The starting design was an antibody Fv directed at an L-dopachrome isomerase from Protostomia. The structures and binding effects described here came from computation, and none was measured.

Target sequence: MPTFVVNTNLPKDKIPPDFLQQTSAFLAKQLEKPEFYVVVRVNPDQMMITAGTNEPCAIVELHNITDGAKNKENAEAITNFIESTLAIPKSRFYVIFTNLRREDIAFQGKTFA

Starting design: VH: DVQLKQSGPGLVQPSQSLSITCTVSGFSLTSNYMHWVRQSPGKGLEWLGVIRASGSEFYNAAFISRLTISKDNSKSQVFFKMNSLQANDTGIYYCGRQANDSLKIYWGQGTSVTVSS VL: DIQMTQTTSSLSASLGDRVTISCRASQDVLKFVNWYQQKPDGTVKLLIYYADDLDSGVPSRFSGSGSGTDYSLTISNLEQEDIATYFCQQIDSYPLTFGGGTKLEIK

Computed backbone of the complex, before any changes:
């Protein structure tokens, strides 16, 4: 159920061609989840500003059913991954965690409640 | 016509390696995950690892130091190799198929493995 | 690692009976549970996936239920061919793990 979204002002041609595959495999390993449950979306070419400048930046989101206990550990791993794969400095993006309740997400027409 | 055919049973001496080939038909290894599971008298069913459609692997931590899973997509073959076998590795070894868009796992017929001196 | 526990290791029942086999997970597995039938010759068949969905070709006398940590497999109108060992498996998190099995015998 992990859903991962990257919004960035990077042009599409600056996104590595295998970024989706790399990110899906990374998250499956980091979260200890079968890759079957992982969804990754990247939105390049976004109109964005951070710290008053249009230099490369991002908003990174992880939505998952969790109590948030591992968010600190996952924040370090995700931040390093984004910086190394997209070449966006750590100071120019946030990682937002959404700790979903079972009733907030559905699969095959059913919530997890 | 989906089939998973495993290599035949083997007798393995202690500290030797076990190799099993799972030959598949009716589906593509580029759109399917392939699991390995064993059953032993003392431990029951144990999941050993998976090779994903992409070719990346994930291993059970208890076996990672001596287990290698690989595949050849063009030959429709998945390869299982486990080193340093001991008597407690005796059991039945299964390959299992899972399509990328499915929660279902289907098993091969099993390969009986005996480790004896 | 998520432990899957089948507290009943063997069951005896009569033909035509309804039996229920229980499986408990050490943490919530979000209905990501499969059930398997292992015949005496070692062949393994998928019966139920996603806790309560019946695999194609499996007789309708098999059903699954549960959520959270508690799951069960029910066999109605027990038949001779149902002599087997039944395993639950969680598929929520790696490593994937199995229950210890429940051996069903017809008396």

Residues are numbered sequentially along each chain, not by an antibody convention. H: and L: mark the binder's heavy and light chains, and unprefixed residues belong to the target.

The heavy chain lay along a helical stretch of the target, with H:F58 against K29, H:R52 paired with E35, and H:L103 against F36 and Y37. The light chain set L:L30 and L:F32 on a largely hydrophobic surface that included M1, I65, F107 and F112. Around it, L:D28, L:D52 and L:D92 formed salt bridges with R102, K110 and K33, respectively. Each mutant was made from, and compared with, the best design up to that point, called the parent.

The first mutant, L:L30→N/L:F32→V, altered CDR-L1, where the leucine had touched I65, R102 and F112, and the phenylalanine M1, Y37, F107 and F112. In the modelled complex it bound more favorably than the start, and it became the parent. L:N30 lay against M1 and F112 and hydrogen-bonded to R102, L:V32 kept only Y37, and L:Y50 came to rest on K110. The new polar bond may have helped, as may the smaller bulk, but the two changes were not separated.

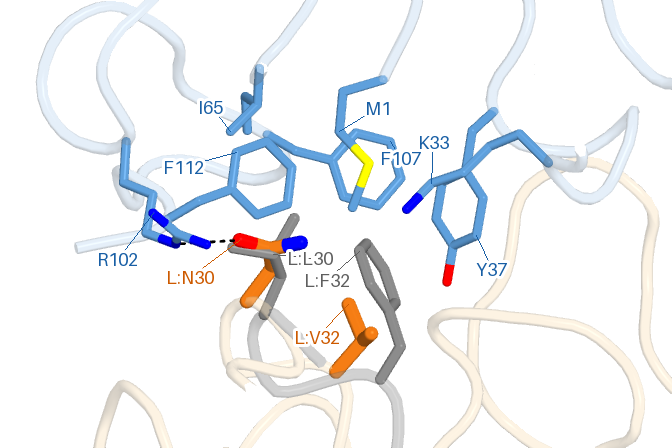
L:L30→N/L:F32→V, with old side chains in gray, new ones in orange, and target residues including M1, Y37, R102 and F112 in blue. Here and below, any dashes link polar atoms that lie close in one sampled model; the text counts only contacts that most of the models share.

H:F58→W/L:D53→Y replaced a CDR-H2 phenylalanine that had no consistent contact in this parent and a CDR-L2 aspartate that formed a salt bridge with K110. The complex was predicted to be far less stable, and the parent was kept. The mutant could not be placed reliably on the target, so its contacts were unknown, and this result alone could not distinguish the two changes.

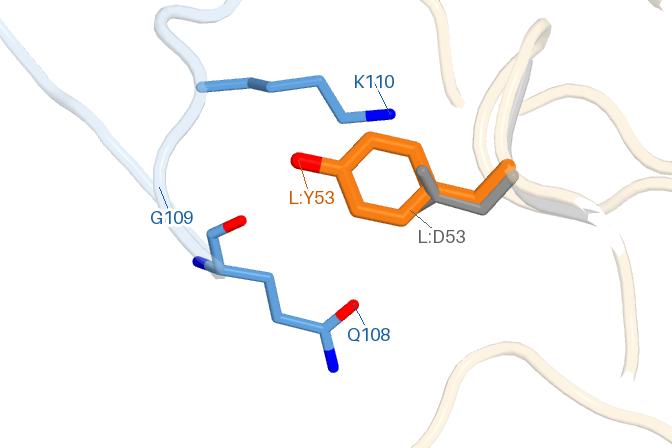
L:D53→Y beside Q108, G109 and K110, with the mutant laid onto the earlier design's pose.

L:N30→I exchanged the asparagine that touched M1 and F112 and hydrogen-bonded to R102. The computed result was a less potent binder, so asparagine stayed. Isoleucine touched M1, I65, R102 and F112 but could not make the hydrogen bond. Beside this arginine, a polar partner was apparently worth more than broader hydrophobic contact.

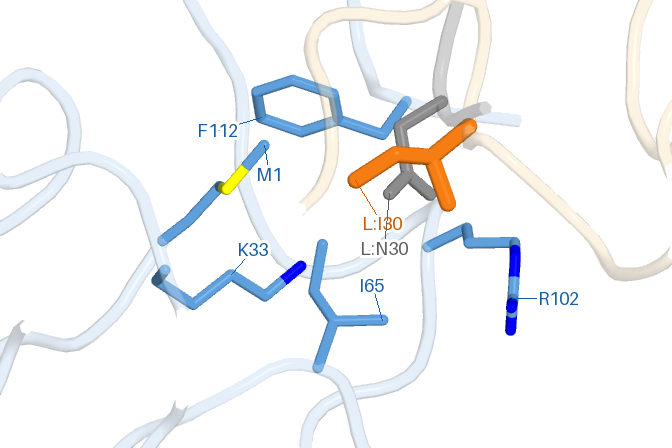
L:N30→I with M1, I65, R102 and F112.

L:D53→Y was next made alone, again replacing the aspartate paired with K110. It was predicted to reduce affinity sharply and was not kept. Once more no dependable binding arrangement emerged. This change was therefore enough to account for the double mutant's decline, perhaps because this parent relied on the salt bridge to hold its position.

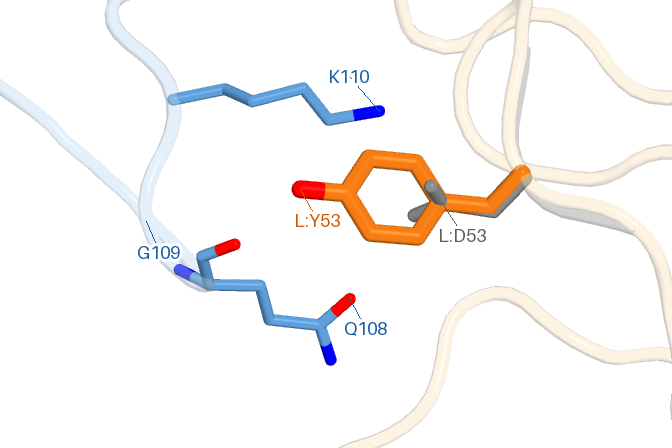
L:D53→Y near Q108 and K110, with the mutant superimposed on the earlier design's pose.

H:S54→N enlarged a CDR-H2 serine that had no lasting contact with the target. The mutant was expected to bind much more weakly than the parent and was dropped. Its position on the target was uncertain, and the contacts offered no explanation.

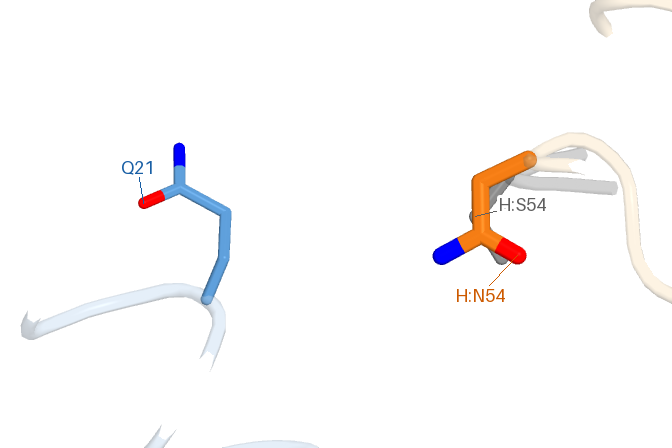
H:S54→N with the target's Q21.

L:Y50→H changed a CDR-L2 tyrosine that lay against F107, Q108, K110 and F112, hydrogen-bonding to the backbone of F107 and, through its own backbone, to K110. The modelled complex was likely looser, and tyrosine was retained. Histidine only grazed F107 and K110. Its smaller ring probably could neither cover this loop nor reach the backbone as the tyrosine had.

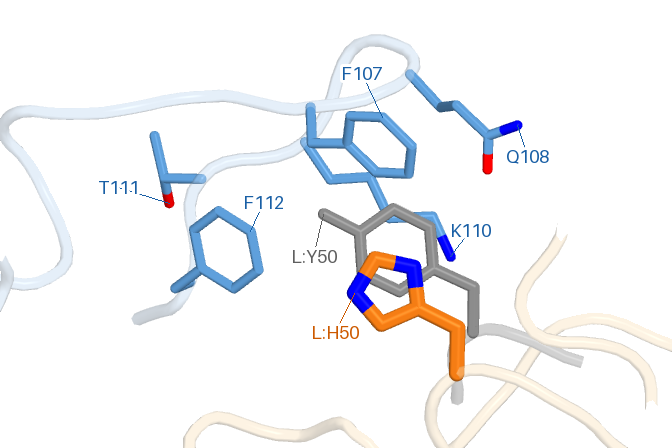
L:Y50→H with F107, Q108, K110 and F112.

H:R52→E/L:D53→Y combined a charge reversal in CDR-H2, where the arginine by now only brushed E35, with replacement of the aspartate paired with K110. The mutant was computed to bind more favorably and became the parent. H:E52 lay against E35 and hydrogen-bonded to its backbone, despite the proximity of like charges. H:S54 gained a hydrogen bond to E35, the backbone of H:E57 bonded to K29, and H:F58 met A28. L:Y53 rested on K110 and bonded to the backbone of Q108. Since the tyrosine alone had been damaging, the glutamate seemed to have made it tolerable, possibly by seating CDR-H2 well enough that the salt bridge was no longer needed.

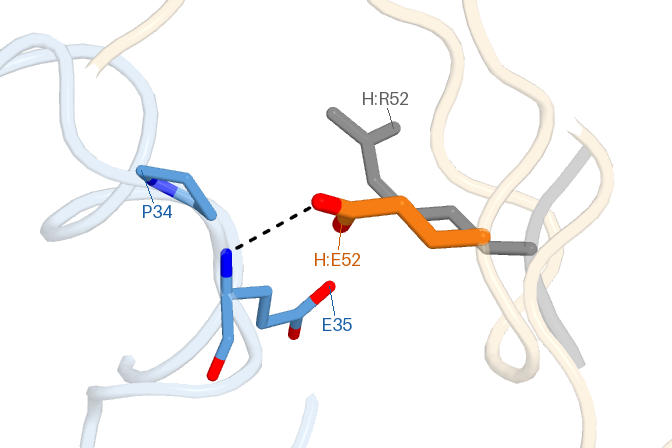
H:R52→E with P34 and E35.

H:N100→H replaced a CDR-H3 asparagine at the fringe of F36. The complex was predicted to be more stable, and histidine was carried forward. It touched F36 just as lightly, but elsewhere L:K31 gained a hydrogen bond to the backbone of T111, while L:N30 no longer lay against R102. The local contacts did not explain the gain, which may have come from a small shift of the whole Fv.

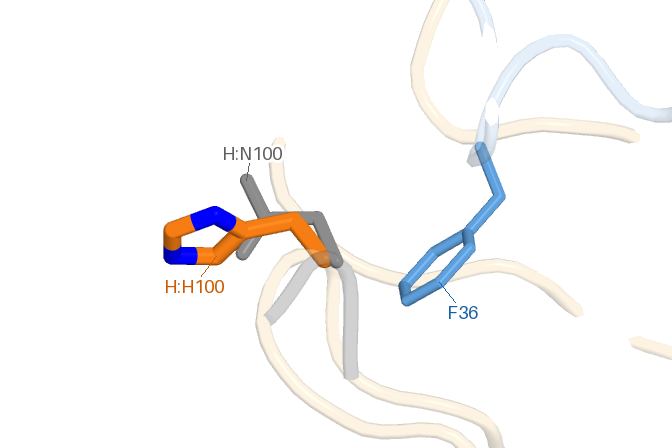
H:N100→H beside F36.

H:H100→M then put a flexible, nonpolar side chain in place of that histidine and its glancing contact with F36. The prediction was a far less potent binder, and histidine remained. Methionine also only skimmed F36. L:Y94 gained contact with K33, but the bond from L:K31 to T111 disappeared. Among the three residues tried here, that bond came and went with histidine, again suggesting an indirect effect.

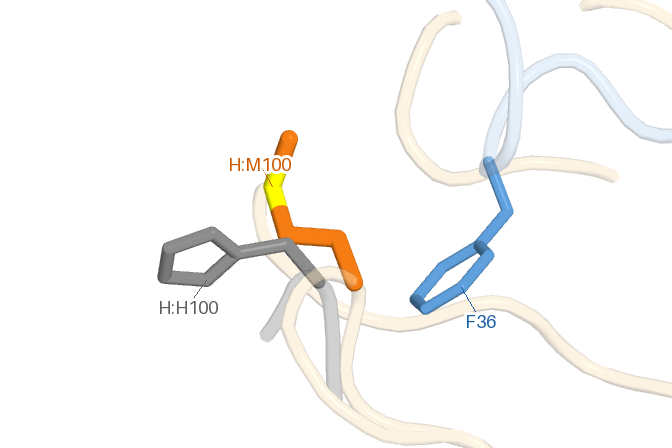
H:H100→M beside F36.

L:Y53→D restored the original aspartate in place of the tyrosine that rested on K110 and bonded to the Q108 backbone. Predicted affinity was essentially unaltered, and the parent kept its tyrosine. Aspartate recovered the salt bridge with K110, so the two ways of engaging this loop appeared interchangeable in this background. That pointed to H:R52→E as the source of the earlier double mutant's gain.

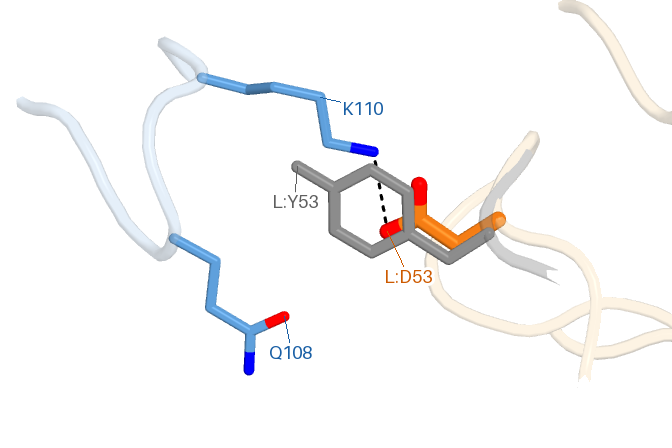
L:Y53→D with Q108 and K110.

H:D101→V/L:Y94→F removed a charge from CDR-H3, where the aspartate had grazed F36, and a hydroxyl from CDR-L3, where the tyrosine had covered P34. Weaker binding was expected, and neither change was kept. Valine only brushed F107, and phenylalanine still covered P34. H:Q98 and L:I91 gained contact with F36, but the hydrogen bonds from H:S54 to E35 and H:E57 to K29 were lost. Those bonds may have outweighed the added packing, though neither change could be singled out.

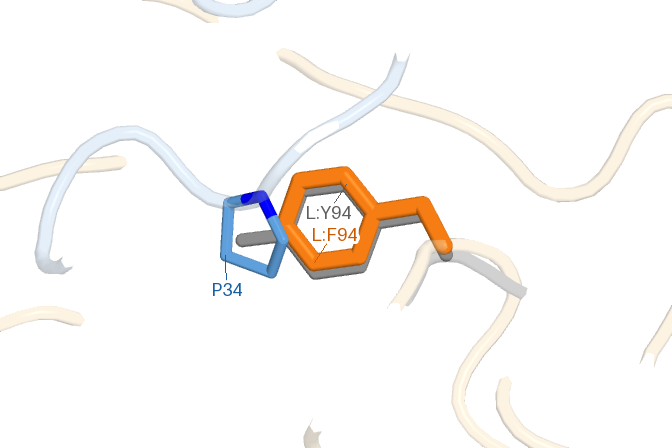
L:Y94→F against P34.

H:Y33→R replaced a CDR-H1 tyrosine that lay against F36 and hydrogen-bonded to its backbone. The modelled complex was likely much looser, and the parent stood. Arginine still touched F36 but made no such bond, and H:E52, H:S54 and H:E57 all lost their hydrogen bonds to the target. New contacts from L:Y94 to E32 and K33 did not compensate. The rigid ring and its hydroxyl probably helped hold this side of the interface in register.

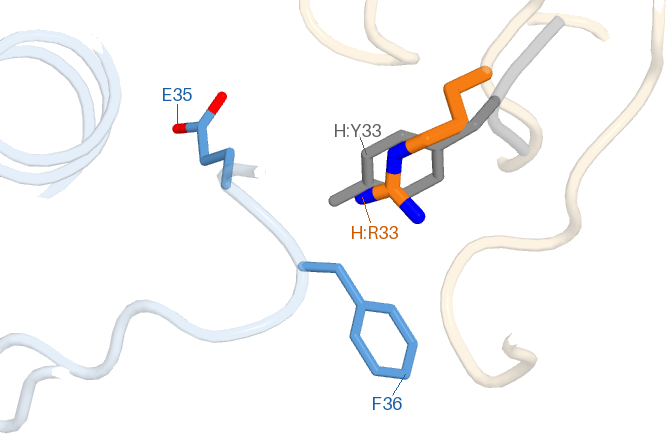
H:Y33→R with E35 and F36.

H:E52→G/L:D52→W removed the glutamate bonded to the E35 backbone and replaced an aspartate paired with K110. In the computed complex it bound about as favorably as the parent, which was retained. Glycine made no persistent contact, and H:Y33, H:S54 and H:E57 lost their hydrogen bonds. Tryptophan, however, lay against K110, H:F58 reached E35, and L:Y94 touched E32 and bonded to it backbone to backbone. These gains may have offset the losses, so the CDR-H2 network did not appear to be the only workable arrangement.

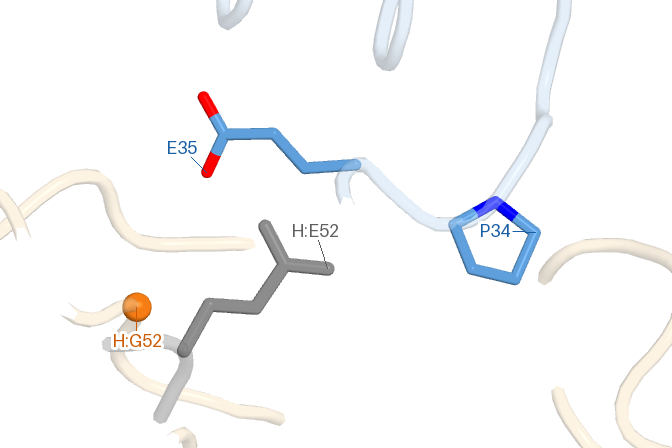
H:E52→G with P34 and E35.

H:E52→I/L:S93→Y changed the same glutamate at E35 together with a CDR-L3 serine that lightly touched E32, K33 and P34. The complex was predicted to be far less stable, and the mutant was set aside. Isoleucine lay against E35 without bonding to it, the new tyrosine and L:Y94 both met K33, and L:Y94 bonded to the E32 backbone. H:Y33, H:S54 and H:E57 again lost their hydrogen bonds. The glycine mutant had tolerated similar losses, so the branched isoleucine or the bulky tyrosine may have imposed a further cost.

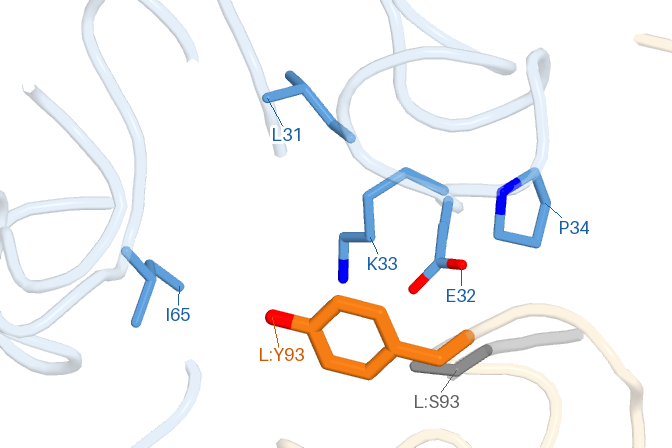
L:S93→Y with E32, K33 and P34.

H:L103→S shortened the CDR-H3 leucine that nestled against F36, Y37 and F107. The computed binder was far less potent, and leucine stayed. Serine made only faint contact with F36 and Y37, and L:K31 lost its bond to T111. A small polar group presumably left this aromatic cluster poorly covered.

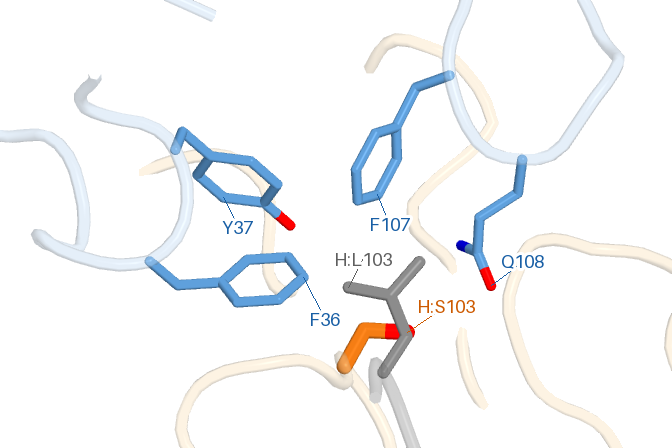
H:L103→S with F36, Y37 and F107.

L:I91→V trimmed a CDR-L3 residue whose backbone hydrogen-bonded to Y37. It was predicted to leave affinity about the same, and the parent was unchanged. Valine preserved the bond, although H:E52 lost its close packing with E35. A main-chain interaction would be expected to survive so conservative a change.

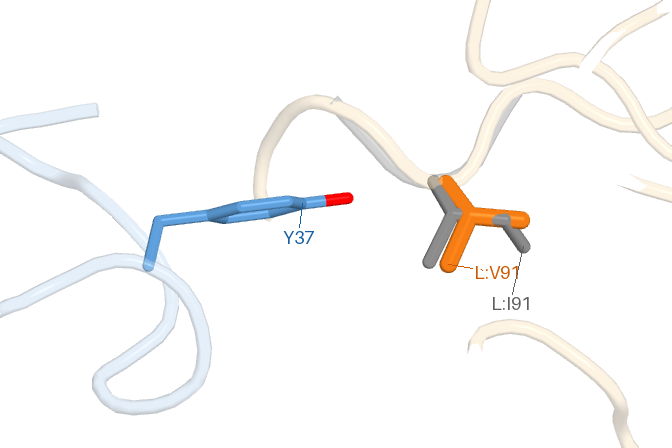
L:I91→V beside Y37.

H:E52→R/L:Y50→W returned arginine in place of the glutamate bonded to E35 and enlarged the tyrosine that spanned F107, Q108, K110 and F112. Much weaker binding was expected, and neither change was adopted. Arginine formed a salt bridge with E35. Tryptophan kept most of the tyrosine's contacts but lost Q108 and the hydrogen bond to F107. CDR-L1 gained packing with M1, R102 and A113, while H:E57 lost K29, H:F58 lost A28 and H:L103 lost F107. Either change could have contributed, particularly as arginine at H:52 had already fared badly alongside L:Y53.

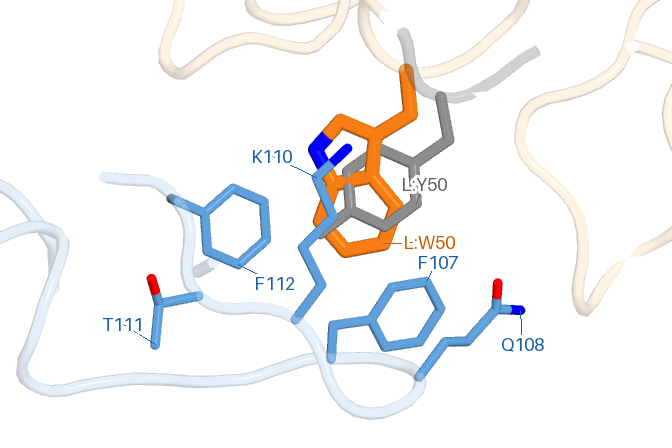
L:Y50→W with F107, Q108, K110 and F112.

H:F58→W was made alone, at a phenylalanine that now lay against A28 and K29. The modelled complex was likely tighter, and the change was kept. Tryptophan touched the same residues, its larger ring probably covering more of the alanine and the aliphatic stem of the lysine. Its earlier appearance had been uninformative, because it was coupled to L:D53→Y in a parent that did not tolerate that change.

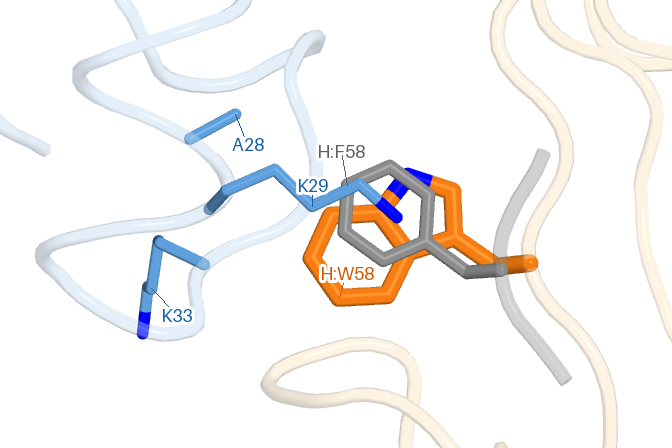
H:F58→W with A28, K29 and K33.

This last mutant was the best design overall. It carried H:R52→E/H:F58→W/H:N100→H and L:L30→N/L:F32→V/L:D53→Y, had a confidently modelled interface, and was predicted to bind far better than the start.

Final design: VH: DVQLKQSGPGLVQPSQSLSITCTVSGFSLTSNYMHWVRQSPGKGLEWLGVIEASGSEWYNAAFISRLTISKDNSKSQVFFKMNSLQANDTGIYYCGRQAHDSLKIYWGQGTSVTVSS VL: DIQMTQTTSSLSASLGDRVTISCRASQDVNKVVNWYQQKPDGTVKLLIYYADYLDSGVPSRFSGSGSGTDYSLTISNLEQEDIATYFCQQIDSYPLTFGGGTKLEIK

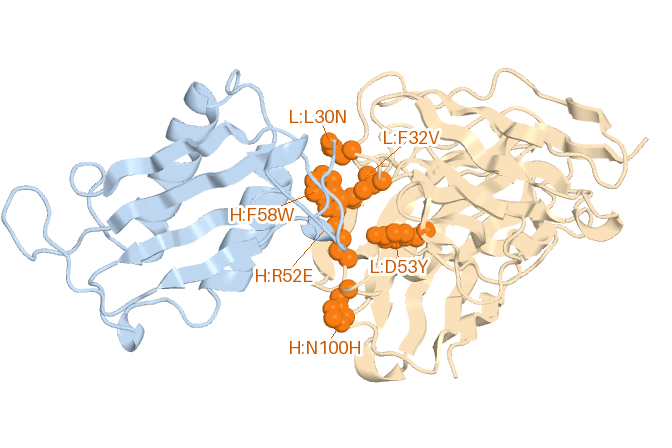
The whole final complex, with the target in pale blue, the binder in pale orange, and side chains that differ from the start as orange spheres.

The predictions favored a binder that covered the target's aromatic residues and hydrogen-bonded to the backbone around them. Three positions appeared to carry much of the interface: a hydrophobic leucine at H:103 against F36, Y37 and F107, a tyrosine at H:33 on F36, and a tyrosine at L:50 across the loop from F107 to F112. Along the target's helical stretch, they favored a large aromatic at H:58 over A28 and K29, and glutamate over arginine at H:52, bonding to the E35 backbone with serine alongside at H:54. They preferred asparagine to isoleucine at L:30 beside R102, accompanied by a small valine at L:32, and histidine at H:100 for reasons the contacts left unclear. L:91 accepted isoleucine or valine, and L:53 accepted aspartate or tyrosine once H:E52 was present. The salt bridges from L:D28 and L:D92 persisted but were never tested.

The predictions argued against shrinking H:L103 or L:Y50, against arginine at H:33, asparagine at H:54 or methionine at H:100, and against removing L:D53 while H:52 was still arginine. They also cautioned against choosing residues by charge or contact area alone, since neither a salt bridge to E35 nor extra hydrophobic contact ensured a better modelled complex.